# Mutating an antibody Fv against an Hpt domain

The target was an Hpt domain-containing protein from Aliikangiella: MSELLDEQVVNELKDIMGDDLGVLMETFITDSHDKINELESIIYGADNDAIRRLAHSLKGSSKNIGANQLADKCERLEHDARNEKLGDRQAYFDAICESFDLTKTGIEGLLQS

The starting Fv, numbered sequentially along each chain: VH: QVQLVQSGAEVKKPGSSVKVSCKASGGTVSSSGFSWVRQAPGQGLEWMGWILRKSGVTNYAQKFQGRVIITADESSNTAYMELNSLKSEDTAVYYCAKFFRDKSSSSSNSLNLALDIWGQGTMVTVSS VL: DIVLTQTPLSLPVSLGDQASISCRSSQSVVYSSGIGALHWYLQKPGQSPKLLIYKVSNRFSGVPDRFSGSGSGTDFTLKISRVEAEDLGVYFCSQTDYTLALTFGAGTKLELK

All structures and outcomes were computed rather than measured, with each effect inferred by comparing predicted interfaces.

1. Under heavy L52→H + light Y31→R, predicted affinity fell steeply from that of the starting design, the first parent. Heavy L52, in CDR-H2, had rested against target E12 and L13, and light Y31, in CDR-L1, against target M17 and D20. Histidine may have suited the greasy L13 poorly, but the variant could not be placed reliably, so neither mutation could be singled out.

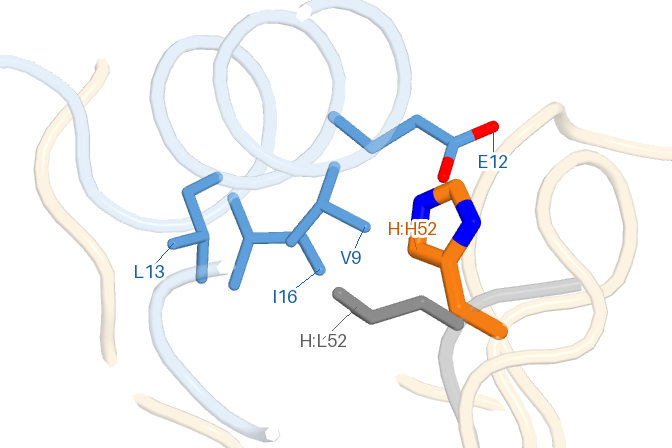
Heavy L52→H beside target V9, E12, L13 and I16, with the old side chain gray, the new one orange and target residues blue. These views use one predicted model apiece and draw its polar contacts as dashes; the text counts only contacts that most of the models share.

2. Introducing heavy L52→T + S55→K was predicted to lower binding greatly. Heavy S55 had touched target Q8 and hydrogen-bonded to E12 through both backbone and side chain. No dependable pose emerged. Lysine might seem a natural partner for glutamate, but it probably could not reproduce serine's short-range bond, while threonine offered less nonpolar surface than leucine.

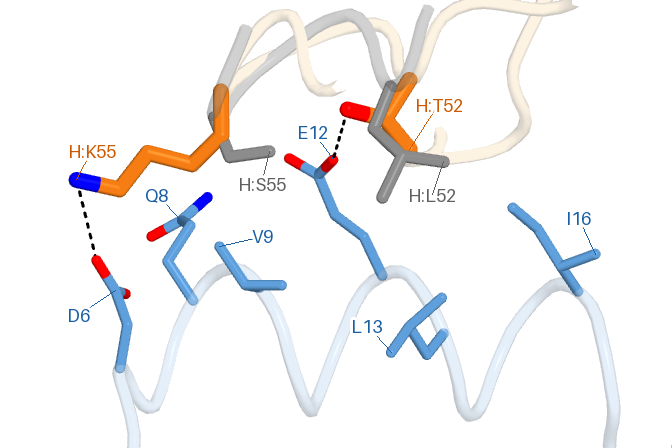
Heavy L52→T + S55→K near target D6, Q8, V9, E12, L13 and I16.

3. Relative to the parent, heavy S32→P + S55→G sharply weakened the predicted association. Heavy S32, in CDR-H1, had lain against target E12 and hydrogen-bonded to D15. The new pose was uncertain, but both mutations removed a hydroxyl facing an acidic residue, and both could have altered loop shape.

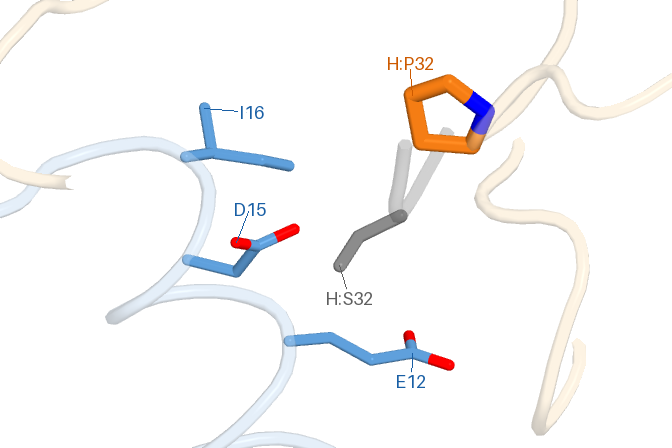
Heavy S32→P near target E12, D15 and I16.

4. With heavy N109→H + S110→Y + N112→K + light Y31→R, predicted affinity moved downward. The mutated CDR-H3 positions had only grazed the target. Now heavy Y110 met target D15 and G18, and heavy K112 met M17 and formed a salt bridge with D20. However, heavy H109 and light R31 made no lasting contact, and heavy L52 lost target L13. The gains apparently did not cover the losses.

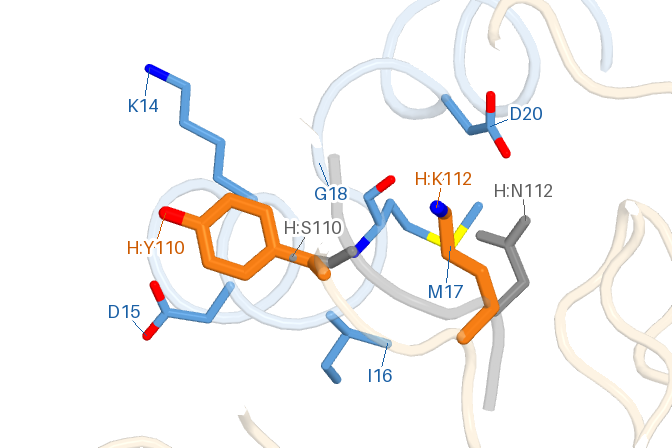
Heavy S110→Y + N112→K beside target K14 through G18 and D20.

5. Introducing heavy S30→T + F99→K cut predicted binding severely. Position 30 lost only a marginal contact with target D15, and the heavy S32 hydrogen bond moved from D15 to E12. Heavy K99, in CDR-H3, still touched target I16, as phenylalanine had. Placing a charge against that hydrophobic side chain was the likelier cost.

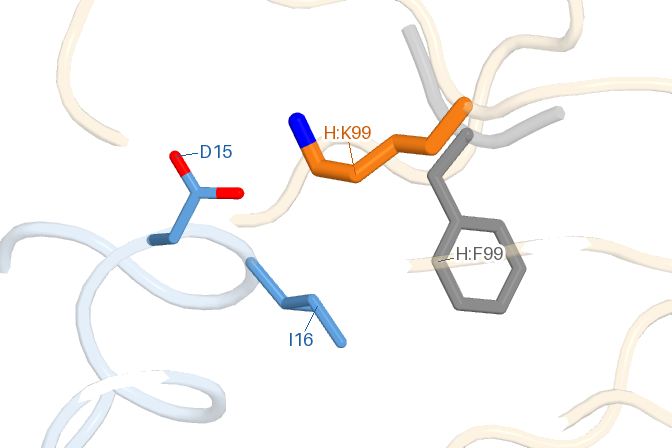
Heavy F99→K near target D15 and I16.

6. Compared with the parent, heavy S55→P + S108→T + S110→F + light Y31→A greatly weakened the modelled association. No reliable placement was found. Proline lacks both the hydroxyl and the backbone NH of serine, so it plausibly broke the heavy S55 bonds to target E12. The heavy S108 hydrogen bond to target D19 and the light Y31 contacts were also at stake.

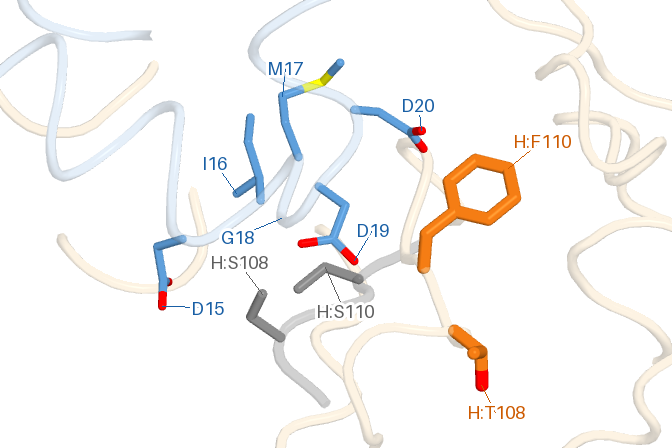
Heavy S108→T + S110→F, laid onto the parent's pose, near target D15 through D20.

7. Under light Y31→R + S33→A, predicted affinity rose, and this variant became the parent. Neither new residue held a steady contact, although light Y31 had touched target M17 and D20, and light S33 had brushed D20. Elsewhere, the backbone of heavy S55 gained a hydrogen bond to target Q8 and that of light T99 one to N64, while heavy L113 left I16. The benefit therefore seemed indirect, and Y31→R alone was unlikely to explain variants 1 and 4.

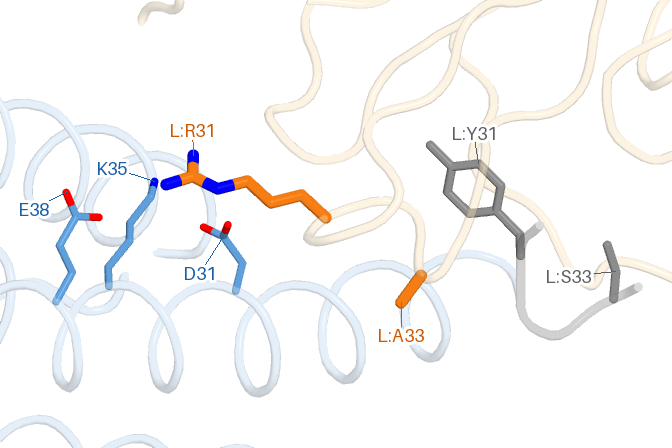
Light Y31→R + S33→A, with the old binder laid onto the new pose, near target D31, K35 and E38.

8. Introducing heavy S32→W + L52→H + N59→I + F99→T lowered predicted binding drastically, leaving no trustworthy pose. In the parent, these positions together contacted target E12, L13, D15, I16 and N64. Tryptophan may have crowded a site suited to serine, and threonine may have left I16 poorly covered, but their effects could not be separated from the others.

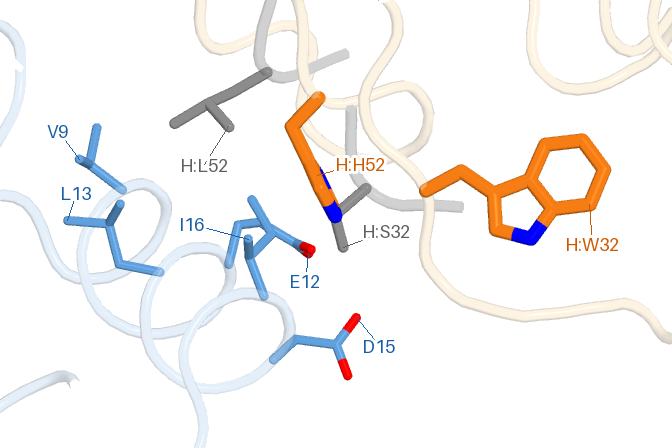
Heavy S32→W + L52→H near target V9, E12, L13, D15 and I16.

9. Relative to the parent, heavy N112→D + light Y98→S strengthened the predicted association, and both were carried forward. In CDR-L3, tyrosine had leaned on target T27 and D31, whereas serine hydrogen-bonded to D31, a plausible source of the gain. Heavy 112 lost its faint contact with target M17. Heavy R101 traded its salt bridge with target D15 for a bond to the K14 backbone and contact with G18, while heavy S32 left I16 and added a backbone bond to D15.

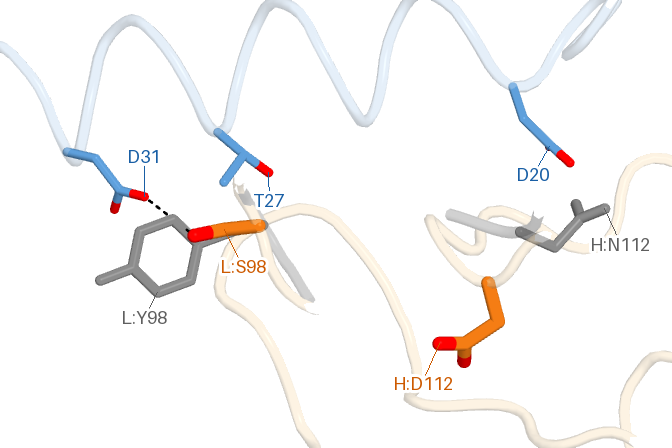
Heavy N112→D + light Y98→S near target D20, T27 and D31.

10. Under heavy R53→T + S107→D, predicted affinity dropped a long way. Threonine kept the backbone bond from position 53 to target E12. Heavy S107 had touched target D19 and hydrogen-bonded to D20, but aspartate engaged neither, perhaps through charge repulsion. Heavy S32 also lost target E12 and D15, although heavy K54 gained a backbone bond to Q8. Either mutation could have been responsible.

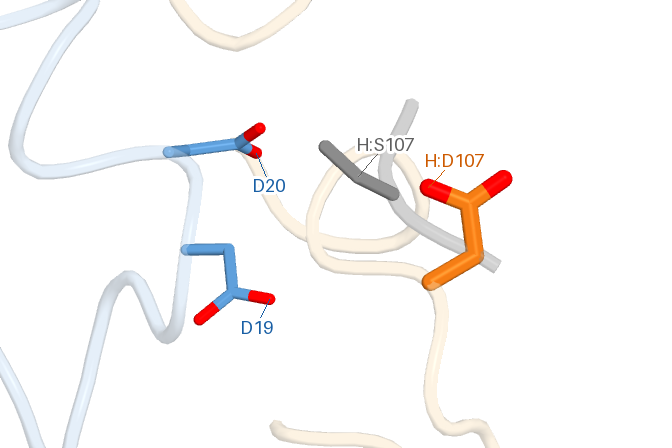
Heavy S107→D near target D19 and D20.

11. Introducing heavy R53→P + N59→D + R101→L + N109→Y was predicted to lower binding heavily, and the pose became uncertain. Leucine could not replace the hydrogen bonds from heavy R101 to the backbone of target K14 and D15, and proline may have distorted CDR-H2 beside E12. Heavy N109 had also contacted target D20 and V23, and heavy N59 had grazed N64.

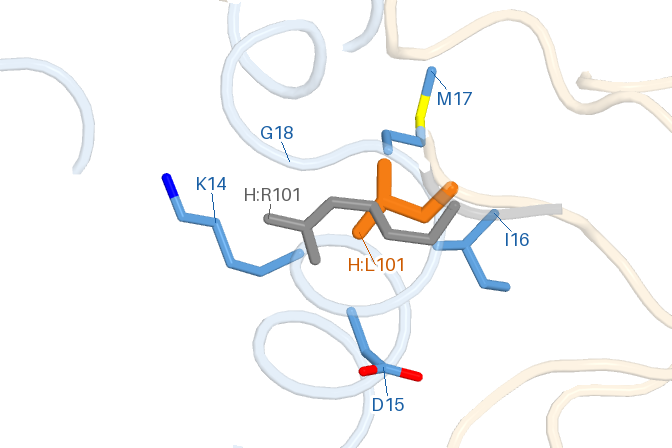
Heavy R101→L, laid onto the parent's pose, near target K14 through G18.

12. Against the parent, heavy S32→R + S110→D weakened the computed association by a wide margin. The variant found no convincing placement. Arginine may have been too long for the space by target E12 and D15, despite its complementary charge, and aspartate at 110 would have added negative charge near target D20.

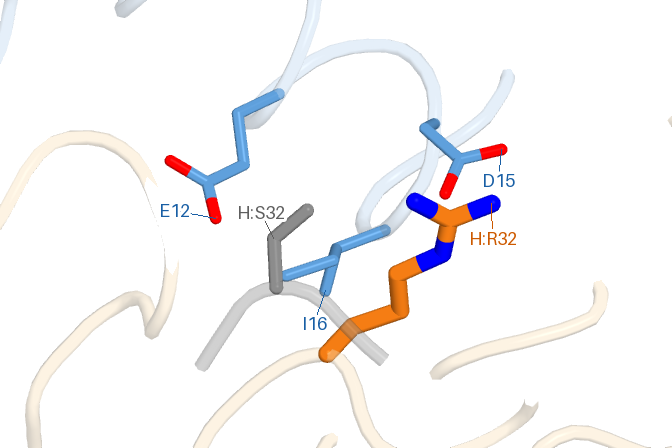
Heavy S32→R near target E12, D15 and I16.

13. With heavy S106→D + S107→D + S110→H + L113→F, predicted affinity moved upward, giving a new parent. The pose shifted. Heavy H110 lay along target D15, I16, M17 and G18, where serine had hardly engaged, and heavy F113 kept leucine's contacts with I16 and M17. Heavy D112 gained a backbone-to-backbone bond with target I16, despite sitting near the like-charged D20. Heavy S32 exchanged target E12 and D15 for I16. Better coverage of I16 and M17 probably drove the gain, since neither new aspartate made steady contact. S107→D, costly or not in variant 10, was tolerated here.

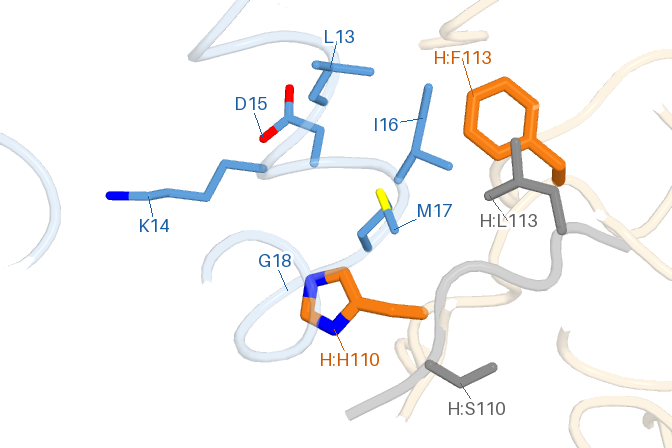
Heavy S110→H + L113→F, with the old binder laid onto the new pose, beside target L13 through G18.

14. Introducing heavy S55→G + D112→E greatly lowered predicted binding, and no pose was well supported. Glycine removed the hydroxyl that bonded to target E12. The longer glutamate may have worsened repulsion from target D20 or disturbed the backbone bond to I16.

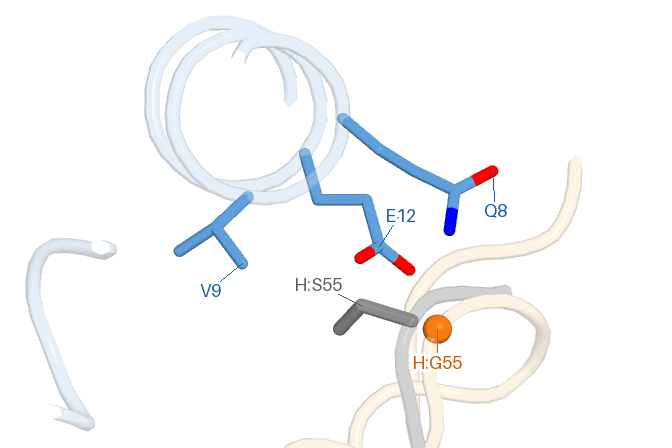
Heavy S55→G, laid onto the parent's pose, near target Q8, V9 and E12.

Variant 13 was the best overall, with a confidently modelled interface and far stronger predicted binding than the start. It carried heavy S106→D + S107→D + S110→H + N112→D + L113→F and light Y31→R + S33→A + Y98→S.

Its sequence was: VH: QVQLVQSGAEVKKPGSSVKVSCKASGGTVSSSGFSWVRQAPGQGLEWMGWILRKSGVTNYAQKFQGRVIITADESSNTAYMELNSLKSEDTAVYYCAKFFRDKSSDDSNHLDFALDIWGQGTMVTVSS VL: DIVLTQTPLSLPVSLGDQASISCRSSQSVVRSAGIGALHWYLQKPGQSPKLLIYKVSNRFSGVPDRFSGSGSGTDFTLKISRVEAEDLGVYFCSQTDSTLALTFGAGTKLELK

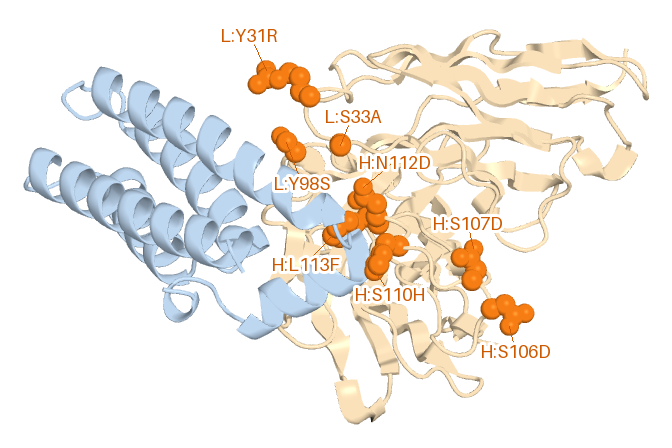
The final complex, with the target pale blue, the binder pale orange and side chains differing from the start as orange spheres.

The predictions favored hydrophobic or aromatic cover for target I16 and M17, supplied by heavy F99, H110 and F113, with light L100 on M17 and L24. At target Q8 and E12, they favored an intact CDR-H2, with backbone bonds from heavy 53 to 55, a small hydroxyl at 55 and leucine at 52. Small serine at heavy 32 also persisted. At the edges, light K55 paired with target D20, and heavy N59 and light T99 met N64. The light-chain tyrosines at 31 and 98 were dispensable.

The predictions argued against charge or a small polar residue at heavy 99, bulk at heavy 32, and proline in the contacting CDR-H1 and CDR-H2 positions. Every variant that changed heavy 32, 52, 55 or 99 fared far worse, even those offering a positive charge to this acidic surface. Because mutations always came in groups, these preferences remained inferences.